# Reading a minibinder's interface with a DUF1330 domain-containing protein

Our starting design was a helical minibinder of 71 residues, and the modelling could not say with confidence how it sat on its target, a DUF1330 domain-containing protein. Every structure and outcome we'll discuss was computed, and none was measured.

The target: MSKGYWVVAYRSISDPAKSAAYVKLAVPVVEKAKGRFLTLGGQVVAHEAGVAERTVVIEFDSFELAVATHDSEDYQKALTVLGDGADRDFRIVEGAD

The starting binder: SEDEREKERIKREFEEKYREWVRQGATPAEAELYRTEFEVASPIGDAKGLRELLEDQEELFRTFSRARAAQ

Predicted starting complex, target first:
Amino acid sequence: MSKGYWVVAYRSISDPAKSAAYVKLAVPVVEKAKGRFLTLGGQVVAHEAGVAERTVVIEFDSFELAVATHDSEDYQKALTVLGDGADRDFRIVEGAD
Amino acid sequence: SEDEREKERIKREFEEKYREWVRQGATPAEAELYRTEFEVASPIGDAKGLRELLEDQEELFRTFSRARAAQ
């Protein structure tokens, strides 16, 4: 079964308070789904349309689990709390394994 | 364990950096973001991941500082 990945490339964080509230709700959801943070930060080099801002990569045991975690009621609540506090390119992609 | 001892060192480093970020002009909202992220990540991640988060927060602080200076 192929892994699933959240690739969350930030363009900006305009509201740190909303971001803080989002993290409080979102990280437990990822942990309950047994998501593994492959990056939590670190250097970003951007090319083409890329933006050299925070980029989070999370691995899940399957693509279906990655999608289900995003679509879960608890994660959607976290997204509502984030609101317009950050602008992100959020992709869920199937692993090549 | 060596990982747990390293995590404790990183937690102490976070407290030192947190005070410095506030001293250097982090707003209350920015400070809340840094503390919240670190506190929720600390029990979940290993030492390597926590070190990377701390480094990312330093870079984010510099980004916010540049933005404030430009206003």

Each variant was made from, and compared with, the best design so far, which we'll call the reference.

## 1. Leu53Glu

We began in the binder's third helix, where Leu53 had no partners we could assign. With Leu53Glu installed, the design was predicted to be an inferior binder. Its placement stayed uncertain, so contacts could not explain the drop.

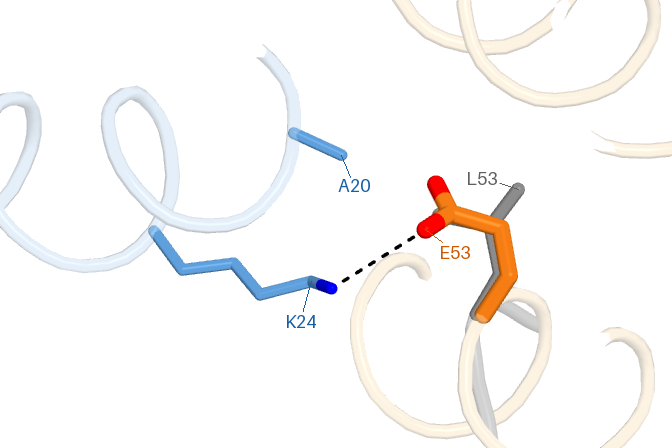
Leu53Glu near target Ala20 and Lys24, with the old binder overlaid on the new pose, the old side chain gray, the new one orange and target residues blue. Dashes in these pictures mark polar contacts in a single prediction; the description keeps to bonds found in a majority of the models.

## 2. Phe64Ala

Further along that helix, Phe64, also without known partners, gave up its ring. Phe64Ala probably impaired binding, the modelling said. Again there was no reliable complex to interpret.

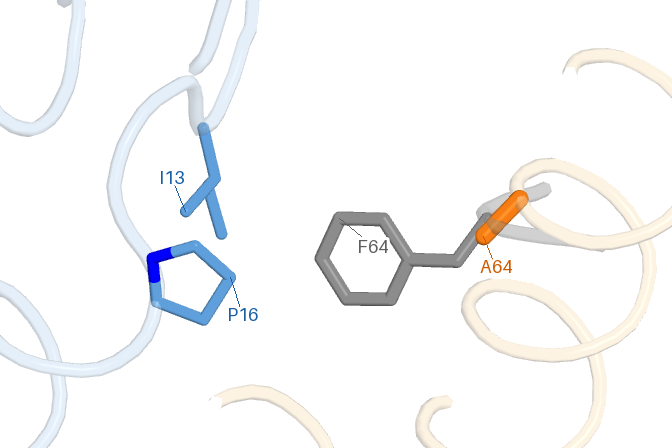
Phe64Ala beside target Ile13 and Pro16.

## 3. Glu30Asp

In the binder's second helix, Glu30, its contacts likewise unknown, was shortened by one carbon. It seemed from the prediction that this variant bound less strongly than the reference. No trustworthy arrangement emerged to tell us why, and we kept the starting design.

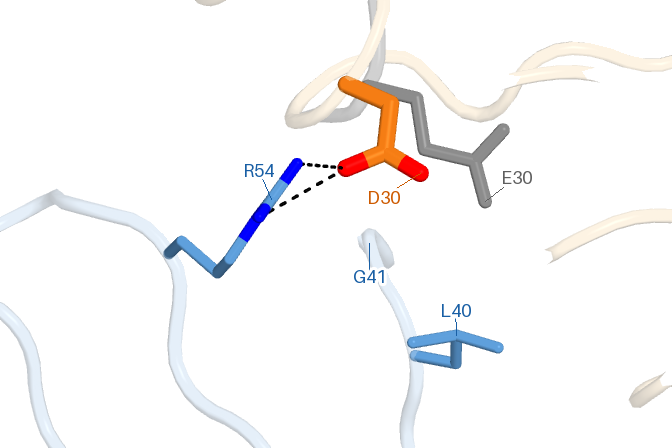
Glu30Asp near target Leu40, Gly41 and Arg54, with the old binder overlaid on the new pose.

## 4. Ala41Leu

Ala41, another second-helix residue with no assignable contacts, became leucine. Once the binder acquired Ala41Leu, the complex was predicted to be far more stable, and this became the reference.

Now the binder had a definite seat, with Leu41 against target Val27, Phe37 and Leu40. Those side chains come from a helix, a strand and a loop to form one hydrophobic patch. Leucine probably reached far enough to cover it, where alanine's methyl group could not.

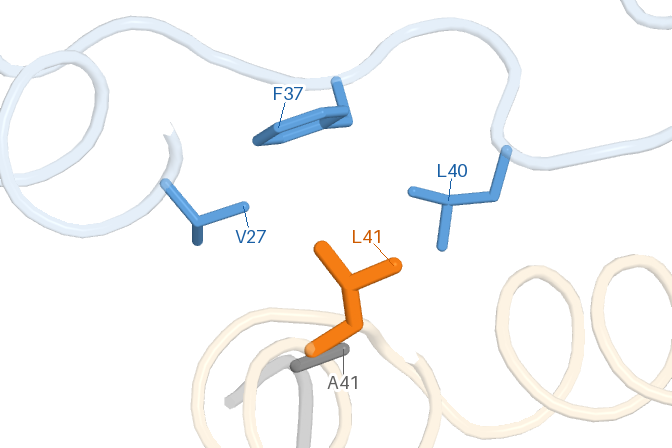
Ala41Leu with target Val27, Phe37 and Leu40.

## 5. Leu41Asp

That same leucine, resting on target Val27, Phe37 and Leu40, was changed to aspartate. For this variant, the expected binding was far weaker than the reference's. The binder no longer had a clear placement, plausibly because burying a carboxylate among nonpolar groups strips away its water and offers nothing in return. Leucine stayed.

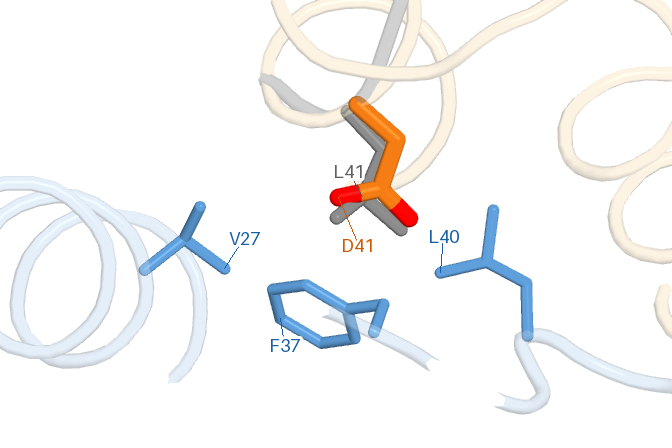
Leu41Asp overlaid on the earlier pose, with target Val27, Phe37 and Leu40.

## 6. Glu59Arg

Next came a charge reversal at third-helix Glu59, which had no consistent contact with the target. When it came to Glu59Arg, predicted binding got better, and the replacement was carried forward.

The arginine made a hydrogen bond to the backbone of target Gly41, in a loop, although binder Ala29 lost touch with target Pro16. Arginine is long and can donate to a backbone carbonyl, as glutamate cannot, which may explain the gain.

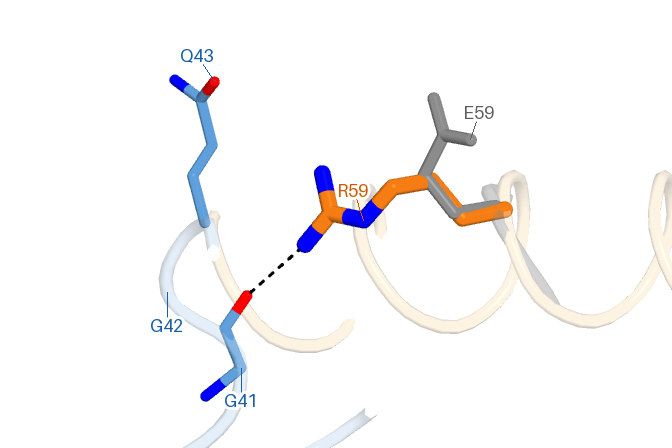
Glu59Arg beside target Gly41, Gly42 and Gln43.

## 7. Glu32Pro

Glu32, in the second helix, lay against target Ala20 and formed a salt bridge with target Lys24. With proline installed there, the model gave us a far inferior binder.

Pro32 only grazed Ala20, the bridge was gone, and binder Ala29 and Thr36 came away from target Ala17 and Val23, respectively. Proline lacks the amide hydrogen a helix relies on, so distortion may have compounded the lost charge pair.

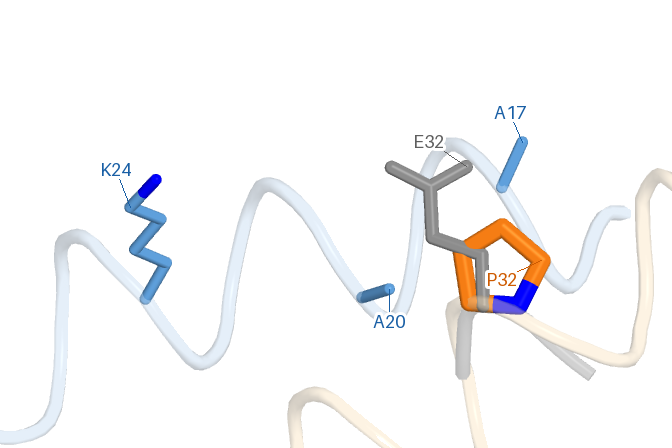
Glu32Pro with target Ala17, Ala20 and Lys24.

## 8. Val40Ile

Binder Val40 leaned from the second helix onto target Val23 and Val27. Adding a carbon through Val40Ile probably made no difference to binding, by the computed ranking. Isoleucine also reached target Lys24 and binder Ala29 regained target Pro16, but binder Glu37 left target Val23. The changes may have cancelled out, and valine remained.

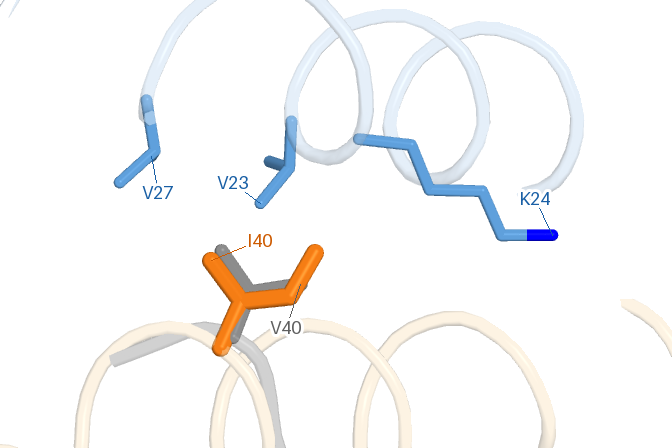
Val40Ile with target Val23, Lys24 and Val27.

## 9. Gly49Ala

Third-helix Gly49, which just brushed target Leu40, received a methyl group. This variant seemed, in the model, to bind about as strongly as the reference. Alanine scarcely reached Leu40 either, suggesting a peripheral position. Although binder Ala29 picked up target Pro16, the reference stood.

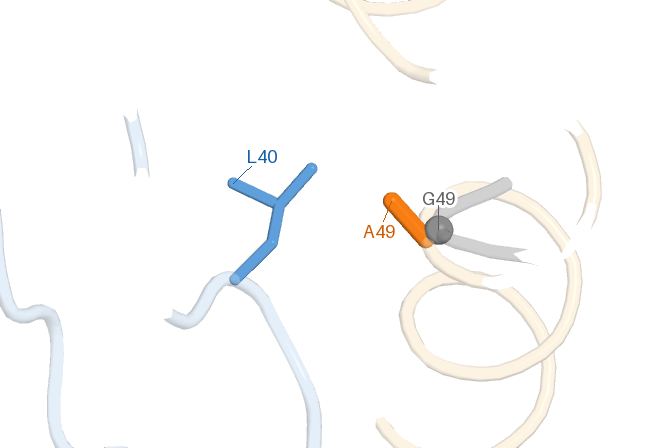
Gly49Ala near target Leu40.

## 10. Ala29Ile

What about Ala29 itself, early in the second helix and resting on target Ala17? Once the binder acquired isoleucine there, the modelled complex was far less stable.

Ile29 touched both Pro16 and Ala17 of the target, and binder Asp56 settled against target Arg54. But binder Glu30, Glu32 and Thr36 lost their packing against target Pro16, Ala20 and Val23, respectively. The bulky, branched side chain probably wedged the two helices apart.

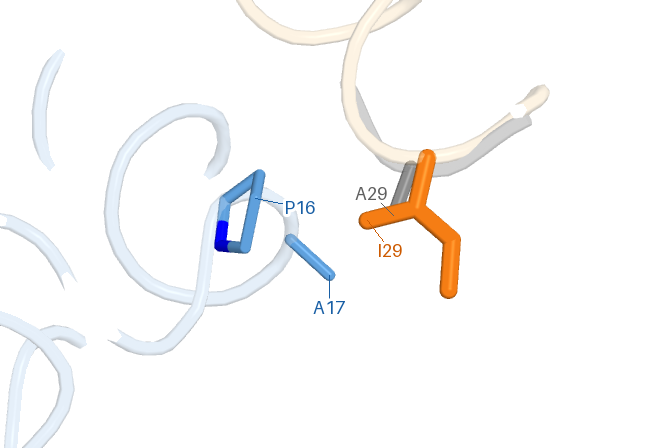
Ala29Ile beside target Pro16 and Ala17.

## 11. Leu41Gln

We returned to binder Leu41, which in this reference touched target Val27 and Leu40. For the glutamine variant, binding was expected to be far weaker than the reference's.

The placement became uncertain again. Glutamine is neutral and roughly leucine's size, so charge alone was unlikely to explain aspartate's result. Taking alanine into account too, the patch appeared to need both reach and a nonpolar surface.

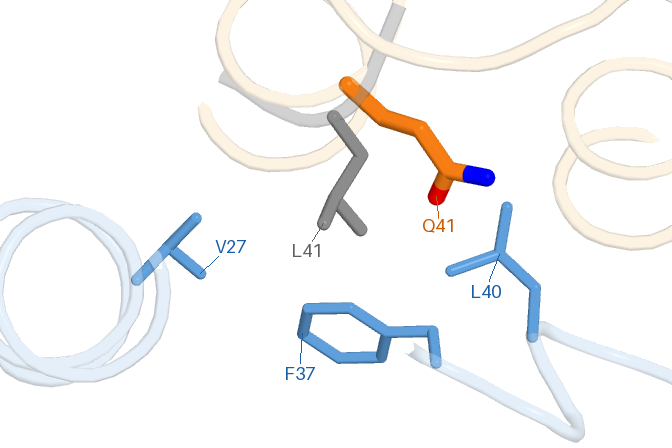
Leu41Gln overlaid on the earlier pose, with target Val27, Phe37 and Leu40.

## 12. Leu33Ala

Second-helix Leu33 spanned target Pro16, Ser19 and Ala20. Now, when it came to trimming it to alanine, computed binding got much worse.

Ala33 kept only Pro16, and binder Ala29, Glu32 and Thr36 all lost packing. Further along, binder Val40, Leu41 and Ile44 gained contacts with the target helix without making up the loss. Leu33 probably anchored its end of the interface.

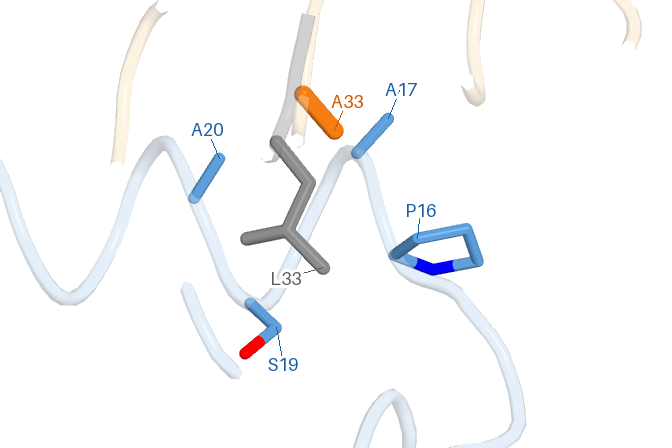
Leu33Ala with target Pro16, Ala17, Ser19 and Ala20.

## 13. Glu30Phe

Binder Glu30 could by now be seen lying against target Pro16. With Glu30Phe installed, the design was predicted to be a far inferior binder. Aromatic rings often stack well on proline, but this variant had no dependable placement, leaving the cause unresolved.

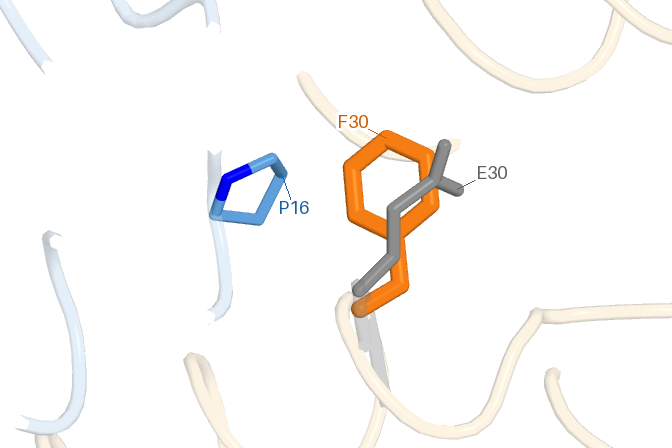
Glu30Phe near target Pro16.

## 14. Gly45Leu

In the loop after the binder's second helix, Gly45 made only glancing contact with target Leu40. Gly45Leu probably improved binding, according to the prediction, and it joined the reference.

Leu45 lay against target Phe37, while binder Ala29 recovered target Pro16. The new side chain likely covered more of the hydrophobic patch that binder Leu41 already occupied.

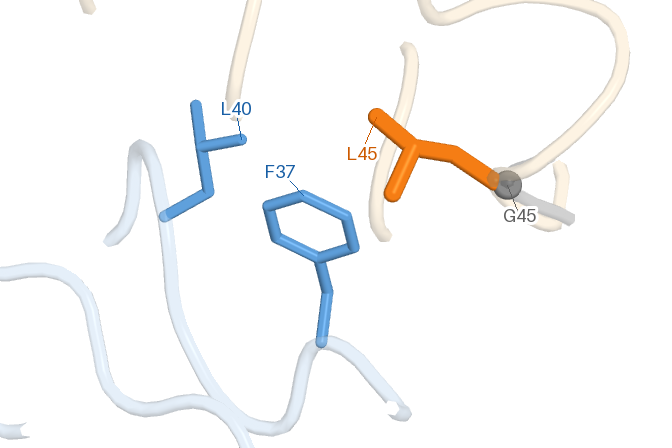
Gly45Leu with target Phe37 and Leu40.

## 15. Glu52His

Third-helix Glu52 ran alongside Gly41 and Gly42 of the target loop. The histidine variant seemed to bind about as strongly as the reference in the model. It touched the same glycines, and binder Asp56 added packing against target Arg54. Negative charge at position 52 thus looked dispensable, though glutamate was retained.

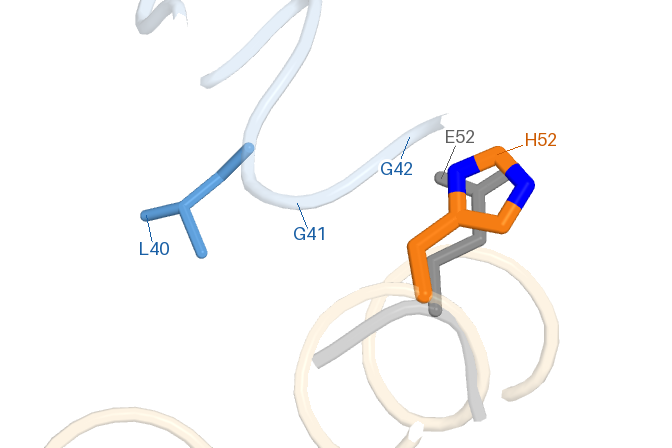
Glu52His beside target Leu40, Gly41 and Gly42.

## 16. Glu30Leu

Binder Glu30, still against target Pro16, was changed to leucine. Given this replacement, the complex was computed to be less stable.

Leucine kept that contact, but binder Ala29, Glu32 and Leu60 parted from target Pro16, Ala20 and Ile13, respectively. Since aspartate and phenylalanine also fell short, glutamate's combination of length and charge may have mattered, although no salt bridge to the target appeared there.

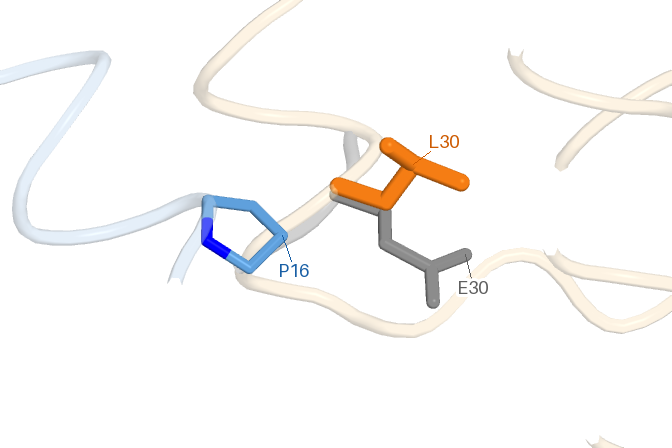
Glu30Leu beside target Pro16.

## 17. Asp56Tyr

Third-helix Asp56 touched target Gly41 and formed a salt bridge with target Arg54. For the tyrosine variant, expected binding was on par with the reference's.

The ring lay against both residues, perhaps substituting surface contact for the charge pair. Binder Leu45 gained target Leu40, while binder Ala29 and Thr36 lost target Pro16 and Val23. We kept aspartate.

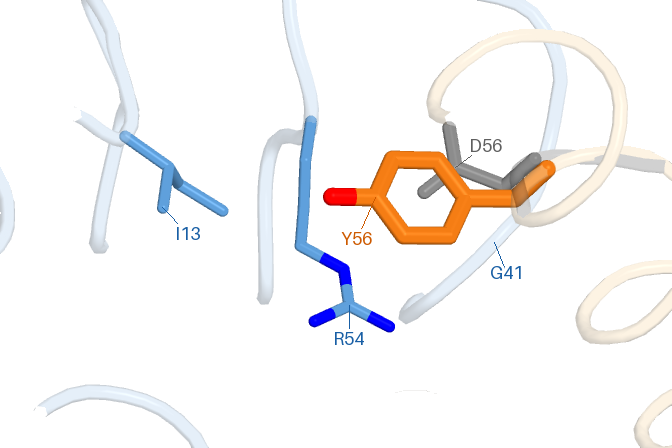
Asp56Tyr with target Ile13, Gly41 and Arg54.

## 18. Phe64Arg

Binder Phe64 rested on target Ile13 and Pro16. When it came to Phe64Arg, predicted binding stayed about where it was, so the reference was unchanged.

Arginine kept Pro16 and hydrogen-bonded to the backbone of Ile13. Binder Leu33 took over from Leu60 against Ile13, and binder Ala29 lost Pro16. A long side chain with a polar tip could apparently stand in for the ring, whereas alanine, tried in the starting design, may have been too short.

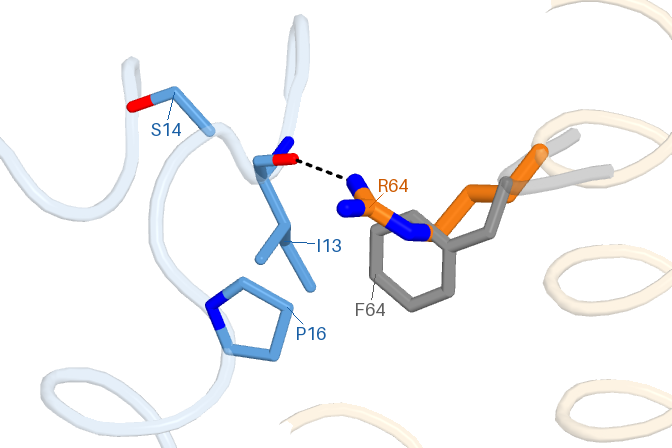
Phe64Arg with target Ile13, Ser14 and Pro16.

## What this target wants

The best design carried Ala41Leu+Gly45Leu+Glu59Arg. It had a confidently modelled interface and ranked far above the start.

Its sequence: SEDEREKERIKREFEEKYREWVRQGATPAEAELYRTEFEVLSPILDAKGLRELLEDQERLFRTFSRARAAQ

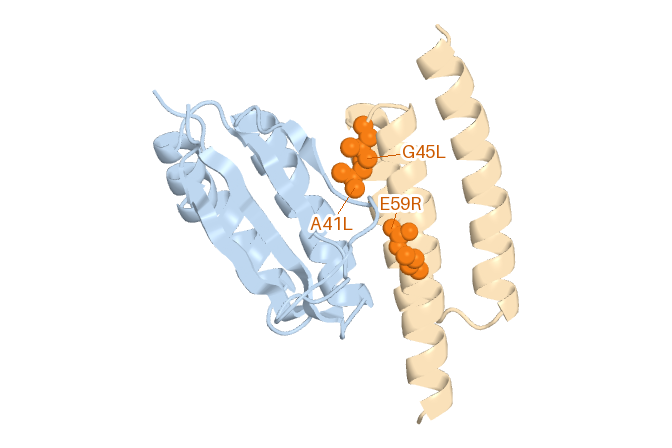
The final complex, with the target pale blue, the binder pale orange and the side chains that differ from the start as orange spheres.

So what should we take away? Above all, the predictions favored nonpolar cover for target Val27, Phe37 and Leu40, supplied by leucine at binder position 41 and extended by leucine at 45. Along the target helix, they favored the binder's substantial Leu33, small Ala29 and glutamates at 30 and 32, the latter paired with target Lys24. At the target's glycine loop, they favored a long hydrogen-bond donor, arginine, at binder position 59.

Binder positions 40, 49, 52, 56 and 64 each tolerated an alternative without clear gain. The predictions argued against a small or polar residue at 41, bulk at 29, proline at 32, trimming at 33, and a shorter or hydrophobic residue at 30. They also disfavored glutamate at 53 and alanine at 64, though both were tried only before the binder had a clear seat.